The target is the HybE-family [NiFe] hydrogenase assembly chaperone from Pseudomonadota.

Target sequence: MIKTNAPTTQNPQSEEPWAPNPAQRLERGFNRIWQTRMQGLPMLHPRVHVQAVGFHKWKYFWLGIIVTPWCMNVILAKGQPSKWKSIPEGRRLHYPFPAGIYDFISVKDRILGEYQMCSLMSPLEEVVSDHDMAVEIAKAALEELMKPEQEPELGEPIPAIQPEVDPETIEKAVETAINRPISRRSFLRPKATQEEQES

Starting nanobody, numbered sequentially along the chain: DVQLVESGGGLVQPGGSLRLSCAASGFTSRNTFMGWFRQAPGKEREFIGTILTKSGKTWYAVSEKGRFTISRDNSKNTLYLQMNSLRPEDTAVYYCARFVFSRGKPVKLYWGQGTLVTVSS

Co-folded model of the target and the binder:
Amino acid sequence: MIKTNAPTTQNPQSEEPWAPNPAQRLERGFNRIWQTRMQGLPMLHPRVHVQAVGFHKWKYFWLGIIVTPWCMNVILAKGQPSKWKSIPEGRRLHYPFPAGIYDFISVKDRILGEYQMCSLMSPLEEVVSDHDMAVEIAKAALEELMKPEQEPELGEPIPAIQPEVDPETIEKAVETAINRPISRRSFLRPKATQEEQES
Amino acid sequence: DVQLVESGGGLVQPGGSLRLSCAASGFTSRNTFMGWFRQAPGKEREFIGTILTKSGKTWYAVSEKGRFTISRDNSKNTLYLQMNSLRPEDTAVYYCARFVFSRGKPVKLYWGQGTLVTVSS
């Protein structure tokens, strides 16, 4: 059952005051983490900065997404204080959204405070071209959370490198087209050992 | 369920143009991202650009110089890549990709099989 928040206080006398919207607090905290804990790390996206996206009331929570140079996370934060339970850091929680059950992890951080989060993207990779795109991804993700999942596409992995034409044919075509020396063979090795590398 | 099939690759002269297509099976009532990548031999896969399906808003790699245009026909669930002023260094296998917001999982990319573009005199 989804509460209607647009009017947010249809009966003020029967509804407890909510905790403040955490968006600005989270932006300040994540900016501080960016300038301290994350400085110089290789996973930082060069064109994305910190922004809280779409924080709104949902059930007993403030729900939104935090975008940072290193991650994009769905956040559930204290909304109605009487309904919020302080949970030890690192505990897994299951929340039923219209789109399905999502796994959240509790966070207690000296700078960020307490919230629960579900990672959408960590790190931000090649597919995110700039900050505006990161924000639009976050907006789309919030929209999709509220849509019933009709047919999952789970478990269809990204193929390693499976061109229609074999790598050596491609290399020869490129060499002919641009008159370059043949590259070292390691450039065209299939990622057959990717599973061993990542595990 | 959802498959991506690229087509339209082939041999083209420098300075020429080519349009690639990516047919996506199934309906795309969801607001998701689709995009183009390419991989030349000896190189890492390179992002070209992406489009948000419902709004039609596009984003291109910072290195993109405006020779490539991404578009989509929502009624046919088909993604296009228009390539103009082609150069030999554009020779690569071109891939179509789709973002999927998996239940309880990170965002994932699903890839087509690729189509070869050769730019040569």

All structures and outcomes here are computed, so each verdict rests on a predicted interface rather than an experiment.

## Trial 1: N31F+V107W

In the binder, CDR1's Asn31 hydrogen-bonds to target Glu143 and Glu144, while CDR3's Val107 rests against target Leu120 and shares a backbone hydrogen bond with it. What happens when both become aromatic?

Prediction: The variant performs about as well as the starting design, which remains the parent. Phe31 contacts target Ala140 and Glu144 but gives up the Glu143 bond, and Trp107 touches Leu120 without the backbone bond. Gains and losses may cancel.

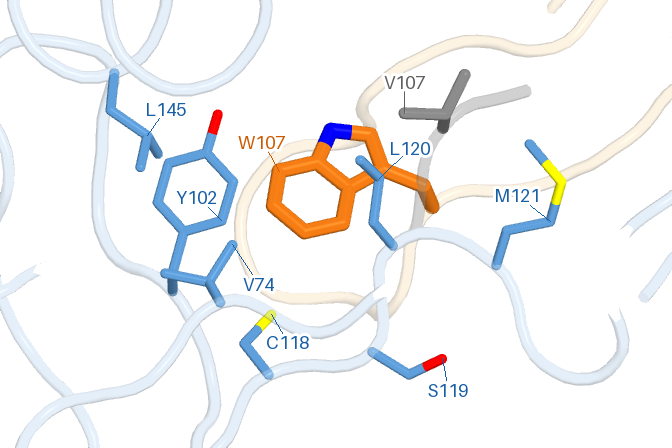
V107W near target Tyr102, Leu120 and Met121, with the old side chain gray, the new one orange and target residues blue. Throughout, dashed lines are the polar contacts of just the one model drawn; the description keeps to bonds found in a majority of the models.

## Trial 2: S29W+F99W

Binder Ser29 in CDR1 has no stable contact, while Phe99 in CDR3 lies against target Val127 and Ile137. How do two tryptophans fare?

Prediction: The modelled interface deteriorates sharply, and the binder cannot be placed reliably. Crowding at position 99 is plausible, but either mutation could be responsible.

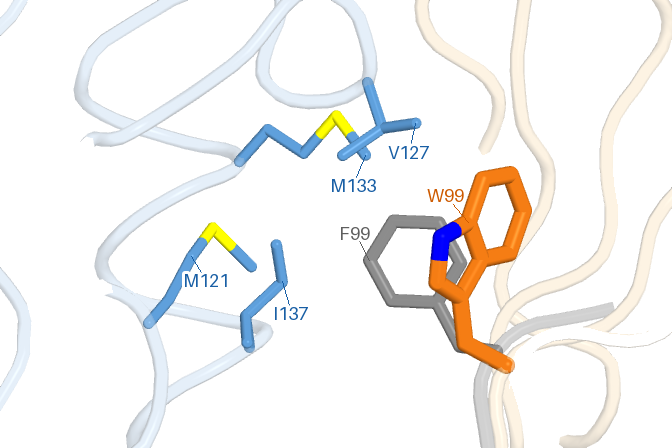
F99W, overlaid on the parent's pose, with target Met121, Val127, Met133 and Ile137.

## Trial 3: R30Y

Binder Arg30 in CDR1 forms salt bridges with target Glu144 and Glu149. What does an uncharged tyrosine do here?

Prediction: Little changes, and the parent stays. Tyr30 has no lasting contact in the shifted pose, suggesting that these salt bridges are dispensable.

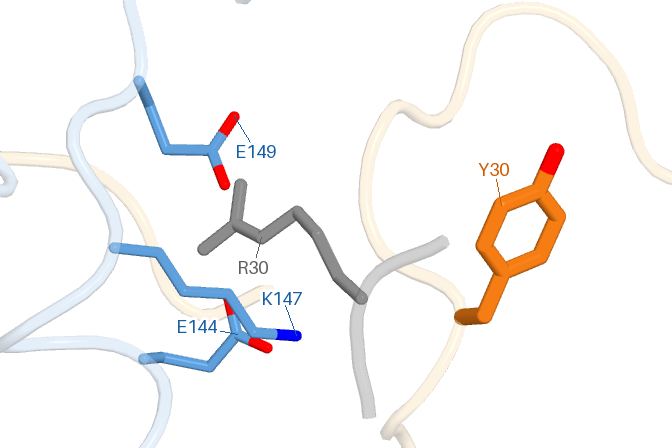
R30Y with target Glu144, Lys147 and Glu149.

## Trial 4: W59K+V100A

The binder's Trp59, in CDR2, hydrogen-bonds to target Asp132 and lies against Met133 and Glu136. Its Val100, in CDR3, grazes target Glu153. What follows from replacing both?

Prediction: This pair underperforms in silico, leaving no dependable pose. Losing the broad tryptophan ring seems the likelier cause, though neither mutation is tested alone.

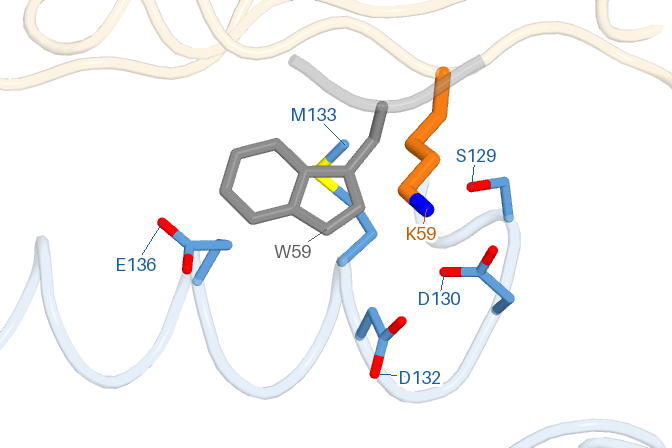
W59K with target Asp132, Met133 and Glu136.

## Trial 5: K57R

Binder Lys57 in CDR2 forms a salt bridge with target Asp132. How does arginine, also positive, compare?

Prediction: The modelled interface deteriorates. Charge alone appears insufficient, but the pose is too uncertain to show why.

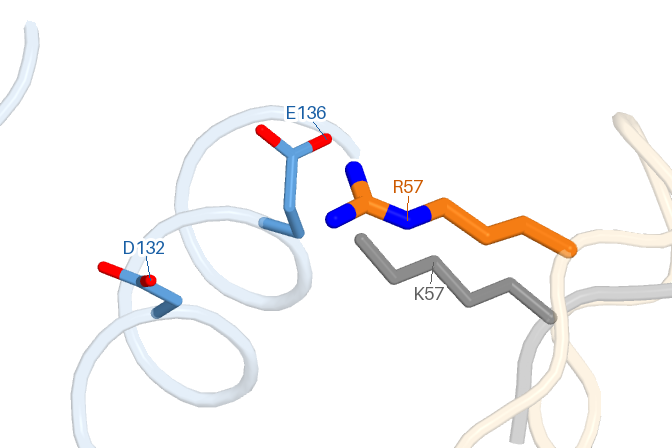
K57R with target Asp132 and Glu136.

## Trial 6: F99L+V107A

In the binder's CDR3, Phe99 contacts target Val127 and Ile137, and Val107 pairs with target Leu120. What if both shrink but stay nonpolar?

Prediction: The modelled interface improves, and this variant becomes the parent. In a shifted pose, Leu99 meets target Met121 and Ile137, while Ala107 keeps both the packing and the backbone bond with Leu120. Smaller side chains may settle more easily against this hydrophobic surface, although the trial cannot divide the credit.

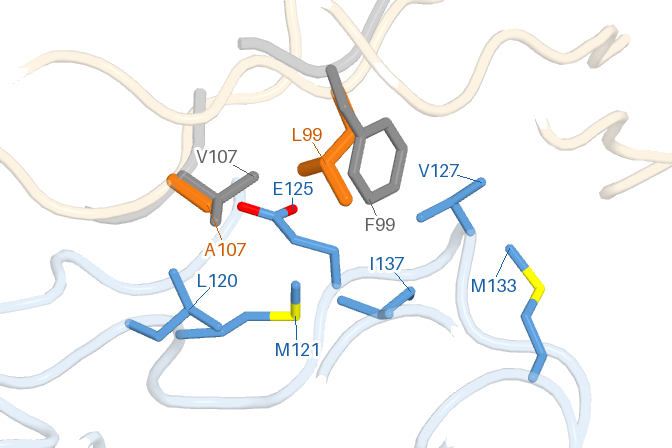
F99L+V107A with target Leu120, Met121, Val127 and Ile137.

## Trial 7: A107S

Binder Ala107 sits against Leu120 on a target strand, bonded backbone to backbone. What does adding a hydroxyl do?

Prediction: Serine underperforms alanine in silico. It keeps the backbone bond and adds another hydrogen bond to Leu120's backbone, but loses the packing; binder Phe101 also leaves target Glu144. The extra bond may not repay the cost of placing a polar group beside leucine.

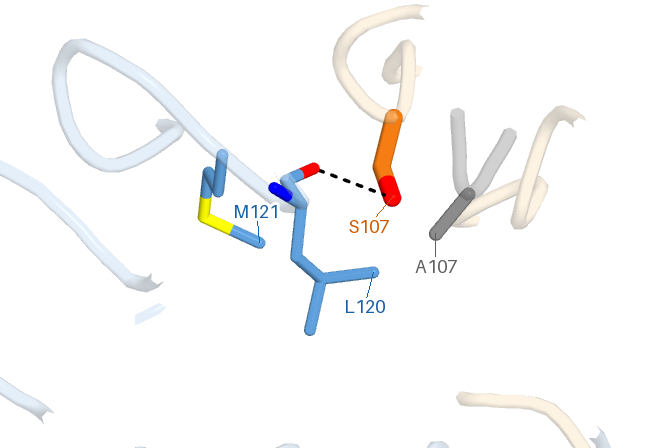
A107S with target Leu120 and Met121.

## Trial 8: T50M

Binder Thr50 in CDR2 touches target Val127 and Met133. How does a longer, more hydrophobic methionine fare?

Prediction: The modelled interface deteriorates. Met50 touches the same residues, so the contacts offer no explanation, though the shifted pose might reflect limited room.

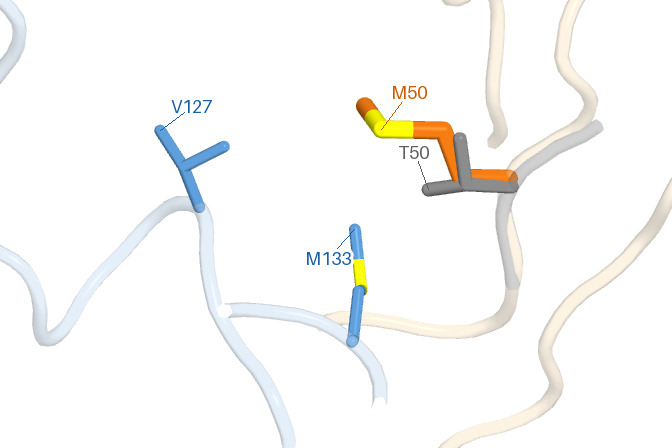
T50M, with the parent overlaid on the new pose, beside target Val127 and Met133.

## Trial 9: S102R

Binder Ser102 in CDR3 only brushes target Tyr102. What happens with a long, positive arginine?

Prediction: The variant outperforms the parent in silico by a wide margin and replaces it. The pose shifts, yet Arg102 still only skims target Tyr102, so its contacts do not explain the gain. Longer-range attraction to this acidic target is one possibility.

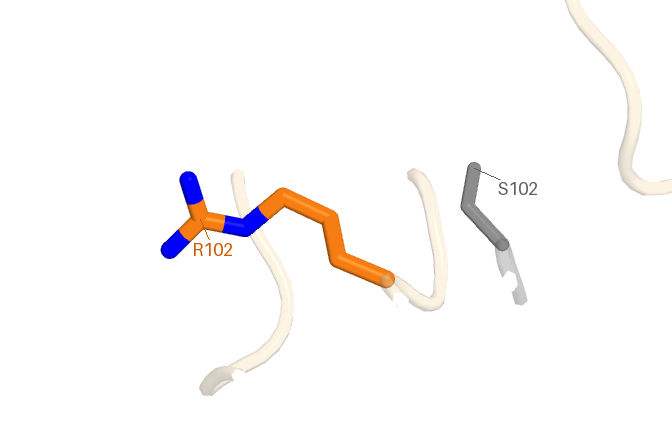
S102R, with no target residue close enough to draw.

## Trial 10: F33V+K105H

Binder Phe33 in CDR1 spans Met133, Glu136, Ile137 and Ala140 on a target helix, while binder Lys105 in CDR3 grazes target Tyr102. What do valine and histidine do in their places?

Prediction: Together they underperform in silico. Val33 gains target Val127 but loses Glu136 and Ala140, and His105 lightly touches target Ser119. Reduced coverage of the helix is a plausible cause, though K105H may contribute.

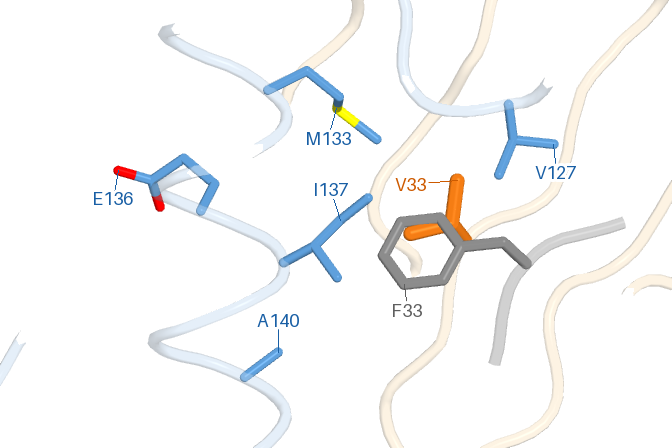
F33V with target Val127, Met133, Glu136, Ile137 and Ala140.

## Trial 11: L99F+L109F

In the binder's CDR3, Leu99 now contacts target Met121, Val127 and Ile137, and Leu109 lies along the target loop from Glu125 to Val127. How do two phenylalanines compare?

Prediction: The modelled interface deteriorates greatly. Phe99 retains only Met121, and Phe109 only Val127. Binder Lys57 and Trp59 also lose their bonds to target Asp132, suggesting that one or both rings displace the binder.

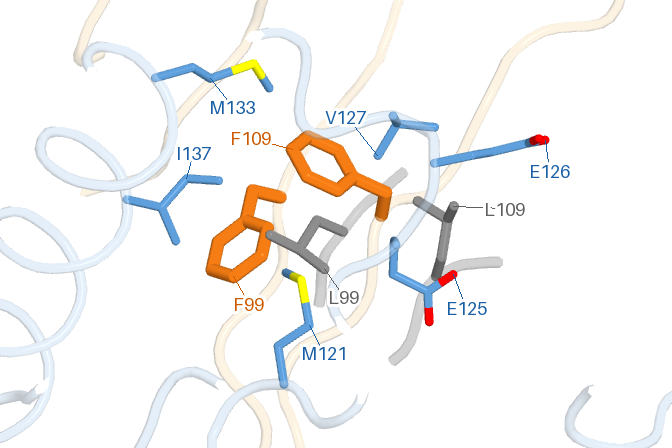
L99F+L109F with target Met121, Glu125, Glu126, Val127 and Ile137.

## Trial 12: T28I+G56A

Neither binder Thr28 in CDR1 nor Gly56 in CDR2 consistently touches the target. Does making them more hydrophobic matter?

Prediction: The result is about level, so the parent is kept. Ile28 brushes target Pro152 and Glu153, while Ala56 finds no regular partner. Binder Asn31 gains contacts with target Ala140 and Glu144, without evident benefit.

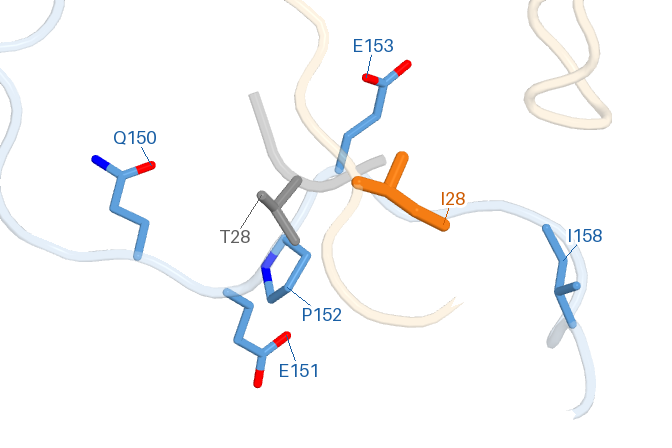
T28I near target Pro152 and Glu153.

## Trial 13: T53W

Binder Thr53 in CDR2 has no stable target contact. What does a much larger tryptophan do?

Prediction: The variant roughly matches the parent and is not carried forward. Binder Asn31 again gains contacts with target Ala140 and Glu144, but Trp53 itself stays unengaged, which probably explains why its bulk is tolerated.

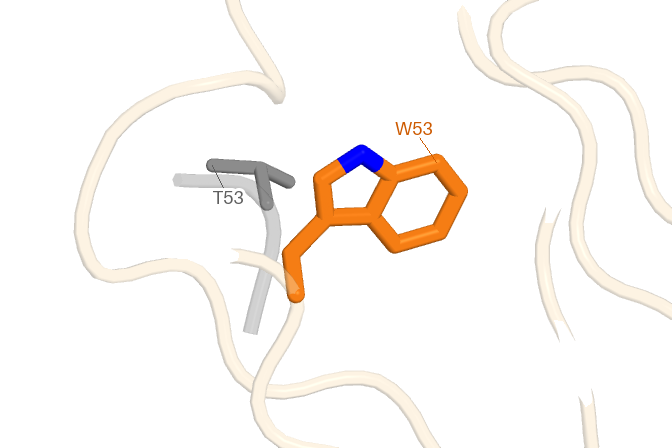
T53W, with no target residue near enough to show.

## Trial 14: L99F

Binder Leu99 sits among target Met121, Val127 and Ile137. What happens when it alone returns to phenylalanine?

Prediction: The variant heavily underperforms in silico. The pose shifts, and Phe99 keeps Met121 and Val127 but trades Ile137 for target Glu125. This isolates leucine's advantage and suggests that the site suits a branched aliphatic chain better than a bulky ring, consistent with trials 2, 6 and 11.

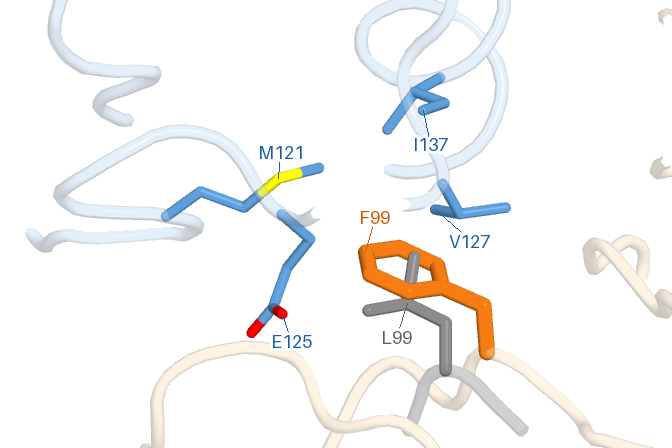
L99F with target Met121, Glu125, Val127 and Ile137.

## Trial 15: T28I

Binder Thr28 makes no lasting target contact. What does isoleucine do without G56A?

Prediction: The outcome is essentially unchanged, and the parent stays. Binder Asn31 picks up contacts with target Ala140 and Glu144, but Ile28 has no consistent partner, so position 28 appears peripheral.

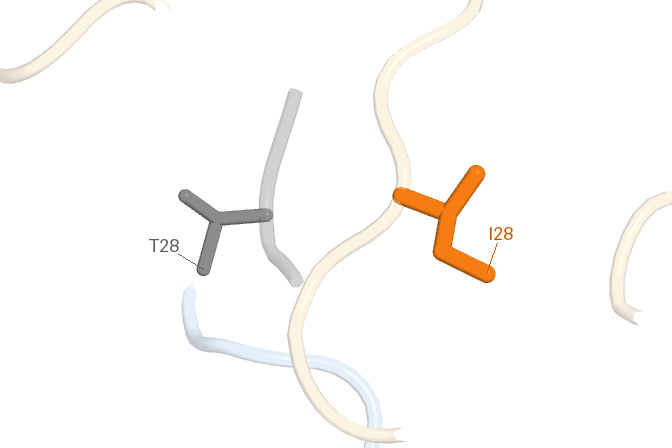
T28I, with the parent overlaid on the new pose and no target residue close enough to draw.

## What the predictions favor

The best design carries F99L+S102R+V107A and far outperforms the start in silico, with a confidently predicted interface.

Final sequence: DVQLVESGGGLVQPGGSLRLSCAASGFTSRNTFMGWFRQAPGKEREFIGTILTKSGKTWYAVSEKGRFTISRDNSKNTLYLQMNSLRPEDTAVYYCARLVFRRGKPAKLYWGQGTLVTVSS

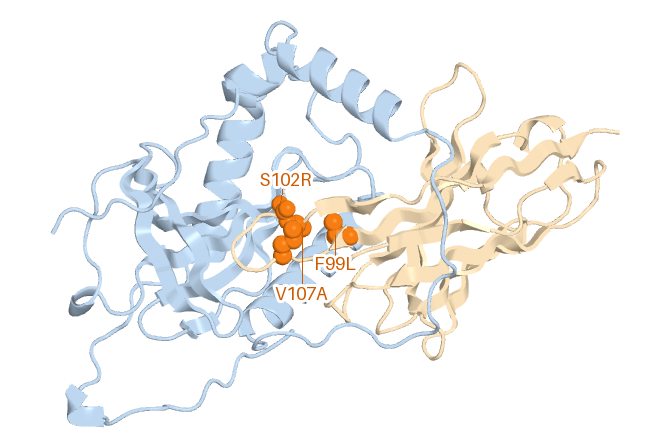
The final complex, with the target pale blue, the binder pale orange and side chains that differ from the start as orange spheres.

The predictions favor well-fitted nonpolar side chains against target Met121, Val127, Met133 and Ile137. On the binder, that means leucine at 99, compact threonine at 50 and, on evidence from paired mutations, aromatic Phe33 and Trp59 along the target helix. Binder Phe101 and Leu109 extend the modelled packing, though neither is tested alone.

Around this core, the predictions favor binder Lys57 opposite target Asp132, alanine at 107 with its backbone bond to target Leu120, and arginine at 102, whose large benefit remains unexplained. They argue against aromatic rings at binder position 99, methionine at 50, serine at 107 and arginine at 57, while extra bulk at 28 or 53 brings no clear predicted gain.